Biochemist: The target is a putative hydrolase of the HAD superfamily, from Nocardiaceae. Its sequence is: MLGRADDSPRVLIVDYGGVLTNPIAETIGHFANHLEIEPAELLAALAAAGSAGETIMAPLERAEISEAEFLDRMSRSLTGVAGRAIDLRDFRTVWFSGRFANHMMLDRLAELRGEGRTLALLTNNVREWEPYWRAQVPADTLFDVVVNSADEGVRKPDEAIYHIAIDRLGVAPRHCLFVDDDLTNCQSARAVGMRVHHFVDTPGAVTAIDEWFGRTTTGALPVVAGNPGAGESS

The binder is a 118-residue nanobody, numbered sequentially rather than by an antibody scheme. It starts as: EVQLVESGGGLVQPGRSLTLSCAASGFTVSDYLTGWYRQAPGKQRELVAAIEDSGTLYADSVKGRFTISRDNAKNSIYLQMNSLRPEDTALYYCAALRIRSGRFTLYWGQGTQVTVSS

Modelled complex:
């Protein structure tokens, strides 16, 4: 199925957060409500706990720090922002109670899988959270390849993680369509030679994916510049 | 090119005032949660004050003494620091943060030193 030359079948690589789930901003709001703080206070705490121009999520997603260290630093940062002690013992349960599957996308991916298409997941995610996000998305059923930043020690938009995904798929980048809601991640995918769809909404993504697999006889798909944005990929 | 440039730090006596300024370029400050963070040696960095369209945030340790403000026409934010204490001694950073499409965007300035001593 997965080839290396011009005869290679087309493949799809998708992001998890904000593509297969609700936007992270909704989860931030949900979690802030649980802590009885404002969403801006949570965002400020993430910035304060970070370093080197990153939030603390980046080293967590590379598995450079444990979840225990992340929670300890976040609890101290939140205590400083909120002016009261903040306990994060229920973090996973509360966080994931604010994560919801994008059923329209998942249904379309299941149809493509049933048609024999090769699908991959490329996610910036946290090692300790894997059982939780896998419970919300049937990744082992849907994807031939799952690449998690925490397993690899690198994350999007570092070009290394895109090459890891391509190498495991056994295809040249030009045979891959990459779908992600983060413009910087999309720019890096384009730089390594992939076709790209910047996810803005599910109907547009479904259209682009359908054209990639079924309606393109010459291999050309429109490159769509999506809504520029920034945020944390999950 | 994105830049945040802080100014206004210095050495002052306890009880005096300073105003910090942060000039931004390459992005629009009103689209971000912008603010001031500080780090004393050996300590974790902490929020001092932040501002967005819906309001302002202050650390408890500075409430009533510090005031953050924003000038959208100059694309700048300011921190008025009154009644300064030795505990306010730190390197002060300007930062801009936004979450969009599940991704945090975070820009930092180089920092400006504030030293409060007799």
């Amino acid at each position: 199925m997965l080839g290396r030359a011009d005869d290679s079948p087309r493949v799809l690589i998708v992001d998890y957060g904000g593509v297969l789930t609700n936007p992270i901003a909704e989860t931030i709001g949900h979690f802030a409500n649980h802590l009885e703080i404002e969403p801006a206070e949570l965002l400020a705490a993430l910035a304060a706990a970070g370093s080197a121009g990153e939030t603390i999520m980046a080293p967590l997603e590379r598995a450079e720090i444990s979840e225990a260290e992340f929670l300890d630093r976040m609890s101290r940062s939140l205590t400083g922002v909120a002016g009261r002690a903040i306990d994060l013992r229920d973090f996973r349960t509360v966080w994931f109670s604010g994560r919801f599957a994008n059923h329209m996308m998942l249904d379309r991916l299941a149809e493509l899988r049933g048609e024999g298409r090769t699908l991959a997941l490329l996610t910036n995610n946290v090692r300790e959270w894997e059982p939780y996000w896998r419970a919300q998305v049937p990744a082992d059923t849907l994807f031939d390849v799952v690449v998690n930043s925490a397993d690899e020690g690198v994350r999007k938009p570092d070009e290394a993680i895109y090459h890891i995904a391509i190498d495991r798929l056994g295809v040249a980048p030009r045979h891959c369509l990459f779908v992600d809601d983060d413009l910087t991640n999309c720019q890096s995918a384009r730089a390594v030679g992939m076709r790209v769809h910047h996810f803005v909404d599910t109907p547009g993504a479904v259209t682009a994916i359908d054209e990639w697999f079924g309606r393109t006889t010459t291999g050309a798909l429109p490159v769509v510049a999506g809504n520029p944005g920034a945020g944390e990929s999950s | 090119e994105v830049q945040l440039v802080e100014s206004g730090g210095g050495l002052v006596q306890p009880g005096r005032s300073l105003t910090l300024s942060c000039a931004a370029s390459g992005f629009t400050v009103s689209d971000y949660l912008t603010g001031w963070y500080r780090q004393a040696p050996g300590k974790q960095r902490e929020l001092v004050a932040a501002i967005e369209d819906s309001g302002t945030l202050y650390a408890d340790s500075v409430k009533g003494r510090f005031t953050i403000s924003r000038d959208n026409a100059k694309n700048s934010i300011y921190l008025q620091m009154n009644s300064l204490r030795p505990e306010d001694t730190a390197l002060y950073y300007c930062a801009a943060l936004r979450i969009r499409s599940g991704r945090f965007t975070l820009y930092w300035g180089q920092g400006t030193q504030v030293t409060v001593s007799s």

Where does it sit?

Structural biologist: Mainly against the target's helical stretch from A40 to A48 and the following loop, with CDR3 reaching toward target D181 and D182. All the structures and outcomes here come from computation, with no affinity measured.

Biochemist: The first mutant has L to Y at position 97, in CDR3, where leucine rests against target L43. Does that make it a weaker binder?

Structural biologist: Yes, far weaker by prediction, with no reliable placement on the target. Tyrosine may be too bulky to fit against this helix.

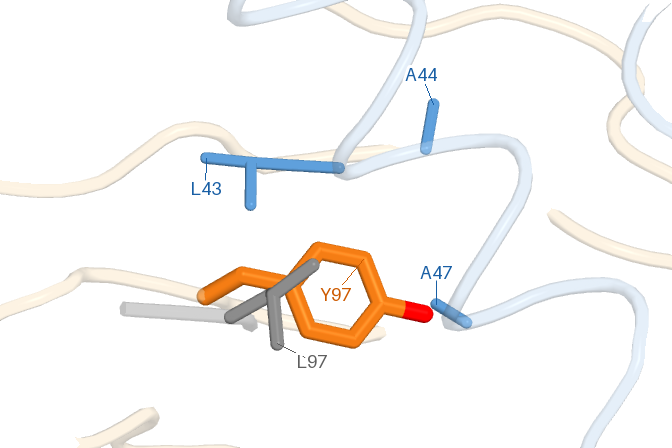
L to Y at position 97, with the old side chain gray, the new one orange, and target L43, A44 and A47 blue. Dashes in these pictures mark polar contacts in a single prediction; the description keeps to bonds found in a majority of the models.

Biochemist: Binder F104, also in CDR3, contacts target L43, L46 and T55. True or false: F to S at position 104 would outperform the starting design.

Structural biologist: False, it is predicted to underperform badly, and its binding mode is uncertain. Small, polar serine probably leaves that largely hydrophobic patch uncovered.

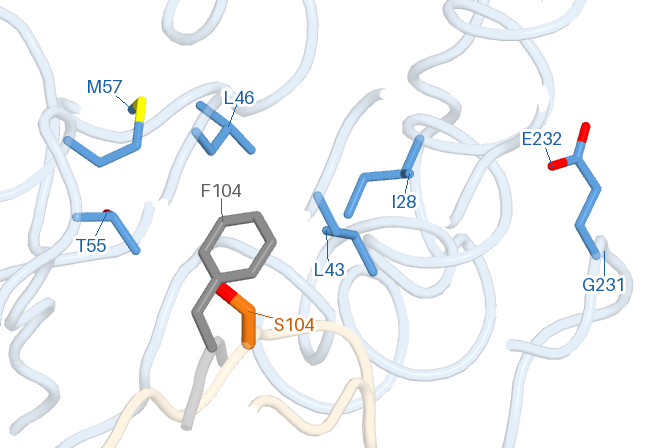
F to S at position 104, with target residues including L43, L46 and T55.

Biochemist: Rank F to Y at position 104, replacing the same ring, against the starting design: which binds more strongly?

Structural biologist: Neither; they look equivalent in the predictions, so phenylalanine stays. Tyrosine preserves the bulk, yet leaves the patch and only grazes target D182. The contacts don't explain the tie.

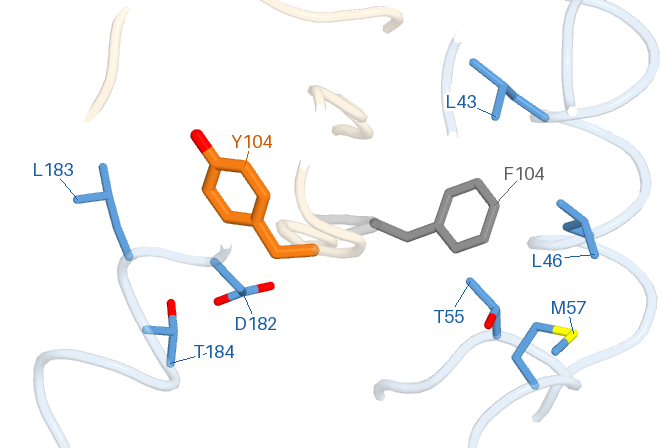
F to Y at position 104, with target L43, L46, T55 and D182.

Biochemist: Back to the leucine touching target L43. Does L to I at position 97 weaken binding?

Structural biologist: No, predicted binding is far stronger, and this becomes the current lead. Isoleucine touches target L43, L46 and A47. The nanobody shifts: its L33 gains target L43 and A44, and its S101 hydrogen-bonds to the target's D181 backbone, while binder Q44 and W108 lose target R73 and G53, respectively. A compact side chain branching nearer the backbone probably fits this helix better than leucine or tyrosine.

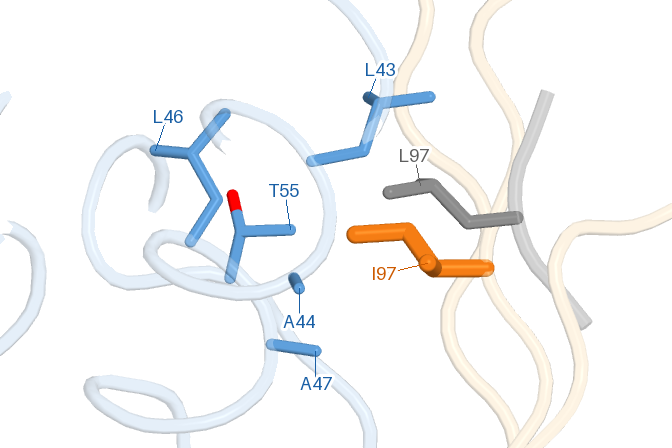
L to I at position 97, with target L43, L46 and A47.

Biochemist: In this lead, CDR3's R103 touches target P157, D182 and T184, near the target's similarly charged R155. True or false: R to H at position 103 would outperform it.

Structural biologist: False, the two are expected to tie. Histidine keeps only target D182. Reduced repulsion may offset the lost packing.

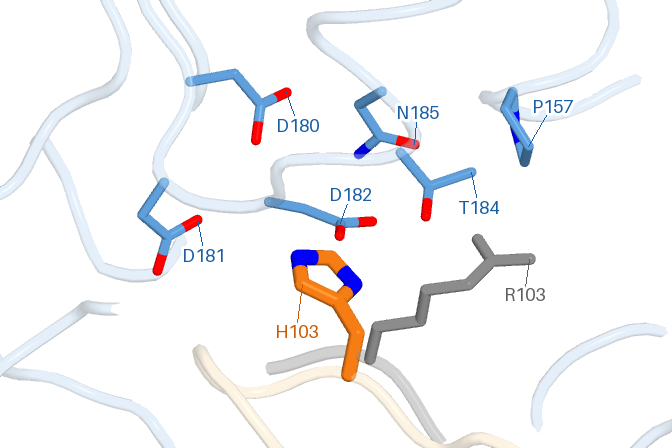
R to H at position 103, with target P157, D182 and T184.

Biochemist: CDR3's L106 lies against target A47, G53, E54 and T55. How does L to Y at position 106 rank against the current lead?

Structural biologist: The lead is predicted to bind far more strongly. The mutant finds no convincing position, perhaps because a long aromatic side chain crowds the junction of helix and loop.

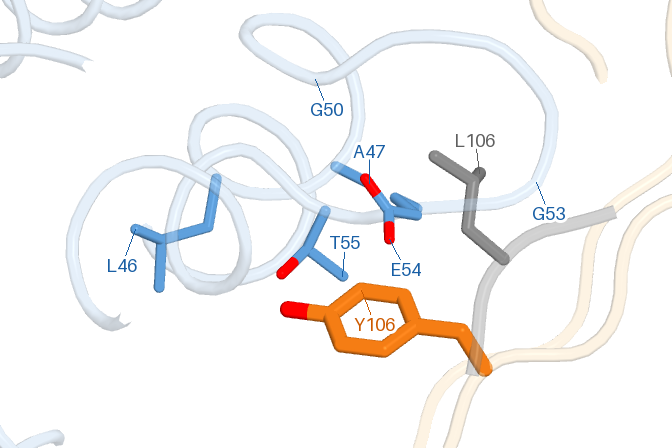
L to Y at position 106, with target A47, G53, E54 and T55.

Biochemist: Does R to T at position 103, removing the arginine from target P157, D182 and T184, make a weaker binder?

Structural biologist: No, computed binding is about unchanged. Threonine touches and hydrogen-bonds to target D182, while binder R45 loses its hydrogen bond to the target's G50 backbone. Gains and losses may cancel.

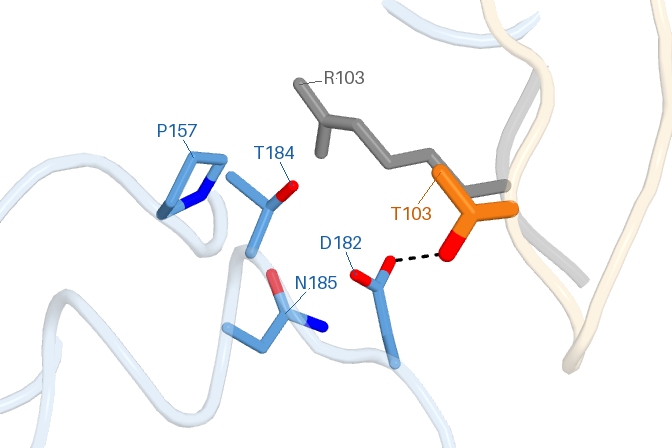
R to T at position 103, with target P157, D182, T184 and N185.

Biochemist: In CDR2, L57 contacts target A40 and E41. True or false: L to N at position 57 would beat the current lead.

Structural biologist: False, it is predicted to underperform. Asparagine hydrogen-bonds to target E41 but gives up the packing, and binder L106 loses target G53. A hydrogen bond competing with water probably cannot repay the loss of nonpolar contact.

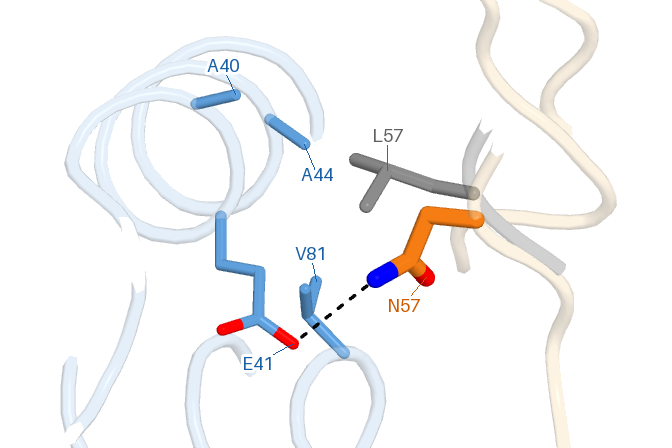
L to N at position 57, with target A40 and E41.

Biochemist: Take L to H at position 106, replacing the leucine on target A47 and G53 through T55. Which binds more strongly, mutant or lead?

Structural biologist: The lead, as modelled. Histidine retains only target E54 and T55. Binder L33 loses target L43 and A44, and binder R45 its bond to target G50, although the framework gains contacts with target R73 and S51. A polar ring seems a poor match for the target's A47.

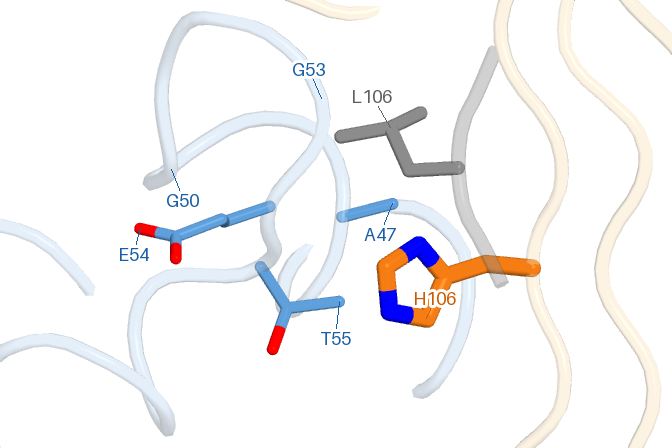
L to H at position 106, with target A47, G53, E54 and T55.

Biochemist: R to E at position 103 reverses the charge beside target P157, D182 and T184. Does it weaken binding?

Structural biologist: No, predicted binding is much the same. Glutamate touches target D182 despite their like charges and hydrogen-bonds to the target's L183 backbone, which may compensate. Binder L106 loses target G53. Arginine stays, though position 103 looks tolerant in this lead.

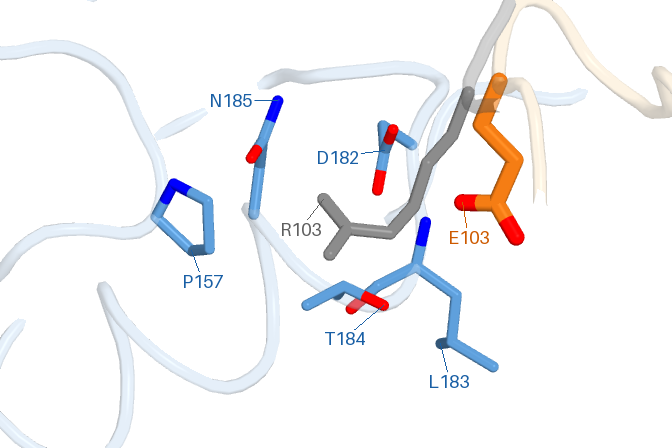
R to E at position 103, with target D182, L183 and T184.

Biochemist: CDR3's S101 touches target D181 and hydrogen-bonds to its backbone. True or false: S to P at position 101 would outperform the current lead.

Structural biologist: True, it is predicted to, and the substitution joins I97 in the lead. Proline loses that bond but still touches target D181, which now hydrogen-bonds to the binder's G102 backbone. Binder R103 bonds to target N185, binder I99 trades target L43 for A25, and binder L106 loses target G53. Proline may stiffen CDR3 in a favorable shape.

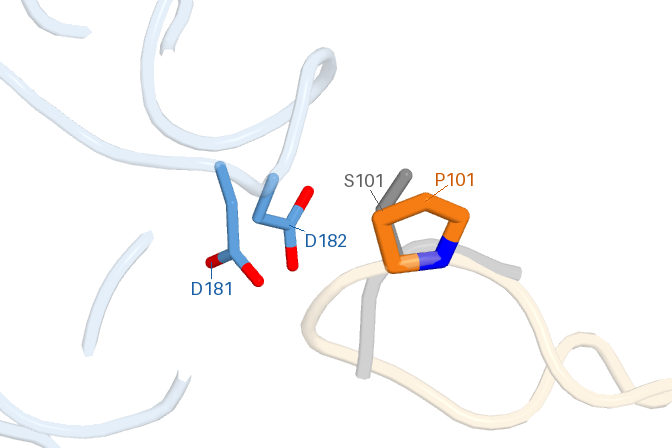
S to P at position 101, with target D181 and D182.

Biochemist: Next door, binder R100 only brushes target I24. Rank R to D at position 100 against the current lead.

Structural biologist: The mutant appears stronger in the predictions and becomes the lead. Aspartate also just brushes target I24, so the contacts offer no explanation. An effect on loop shape or overall charge is possible.

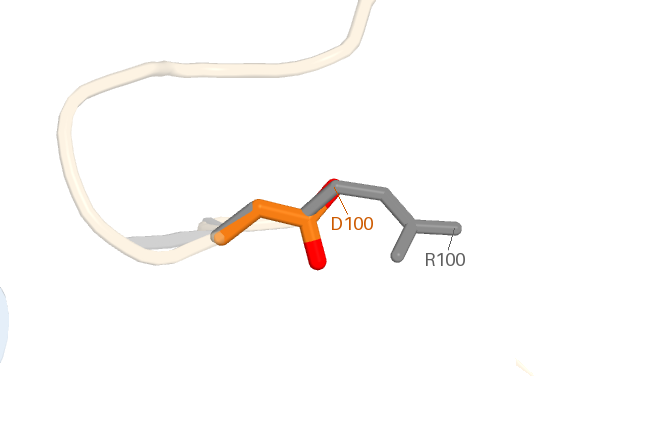
R to D at position 100, with no target residue close enough to draw.

Biochemist: Binder L106 now touches target A47, E54 and T55. Does L to H at position 106 make this lead a weaker binder?

Structural biologist: Yes, weaker by prediction. Histidine again loses target A47, although binder F104 picks it up. Binder L33 loses target L43, and binder P101 and G102 release target D181. Taken with the tyrosine result, this suggests that rings fit here less well than leucine.

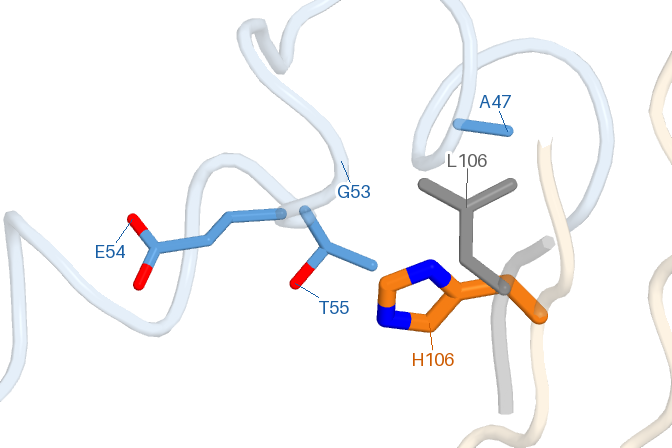
L to H at position 106, shown with target A47, E54 and T55.

Biochemist: Binder F104 now nestles among target I28, L43, L46, T55 and M57. True or false: F to L at position 104 would outperform the current lead.

Structural biologist: False, a tie is predicted, so phenylalanine remains. Leucine keeps target I28, L46 and T55, while binder P101 slips off target D181. Unlike serine, leucine presumably supplies enough hydrophobic bulk.

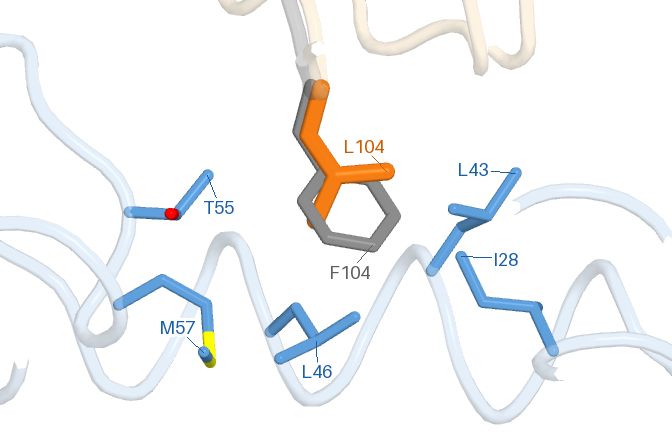
F to L at position 104, with target I28, L43, L46, T55 and M57.

Biochemist: Binder R103 now touches target D182 and T184, forming a salt bridge with that aspartate. How does R to Q at position 103 rank against the current lead?

Structural biologist: The lead is expected to bind more strongly. Glutamine touches and hydrogen-bonds to target D182, but loses the salt bridge and target T184. The earlier ties here involve a lead without that bridge, so arginine may matter more once it forms. Glutamine is untested in that earlier lead, however.

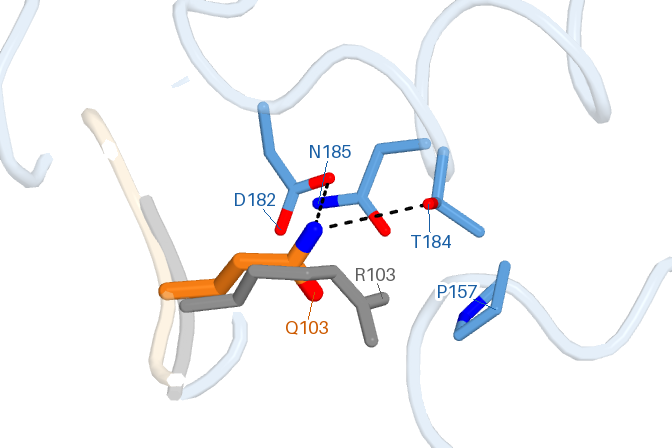
R to Q at position 103, with target D182, T184 and N185.

Biochemist: Which design comes out best overall?

Structural biologist: The one combining L to I at position 97, R to D at position 100 and S to P at position 101. It is predicted to bind far better than the start, with a confidently modelled interface. Its sequence is: EVQLVESGGGLVQPGRSLTLSCAASGFTVSDYLTGWYRQAPGKQRELVAAIEDSGTLYADSVKGRFTISRDNAKNSIYLQMNSLRPEDTALYYCAAIRIDPGRFTLYWGQGTQVTVSS

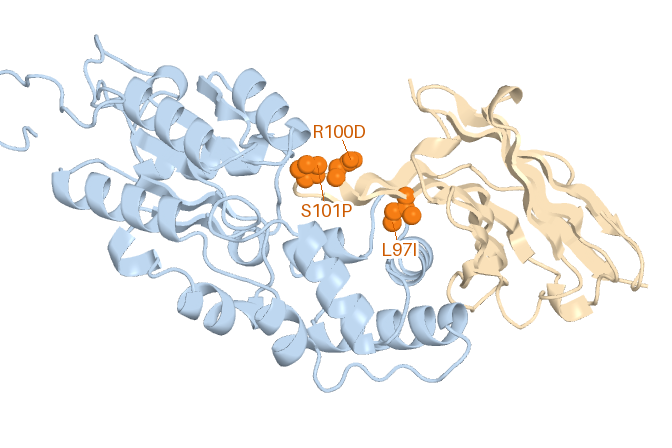
The final complex, with the target pale blue, the binder pale orange, and side chains that differ from the start as orange spheres.

Biochemist: So what does this target want from a binder?

Structural biologist: The predictions favor well-fitted hydrophobic side chains along the target's A40 to A48 helix: isoleucine at binder position 97, leucine at 106 and 57, and something large at 104, where phenylalanine, leucine or tyrosine serves. Binder L33, Y37, L47, I99 and W108 add packing, and Q44 and R45 add hydrogen bonds, though no substitution tests these.

Toward target D181 and D182, the predictions favor proline at binder position 101 and, where the salt bridge forms, arginine over glutamine at 103. They also prefer aspartate to arginine at 100, despite its minimal contact. They disfavor tyrosine at 97, tyrosine or histidine at 106, and small polar replacements such as serine at 104 or asparagine at 57.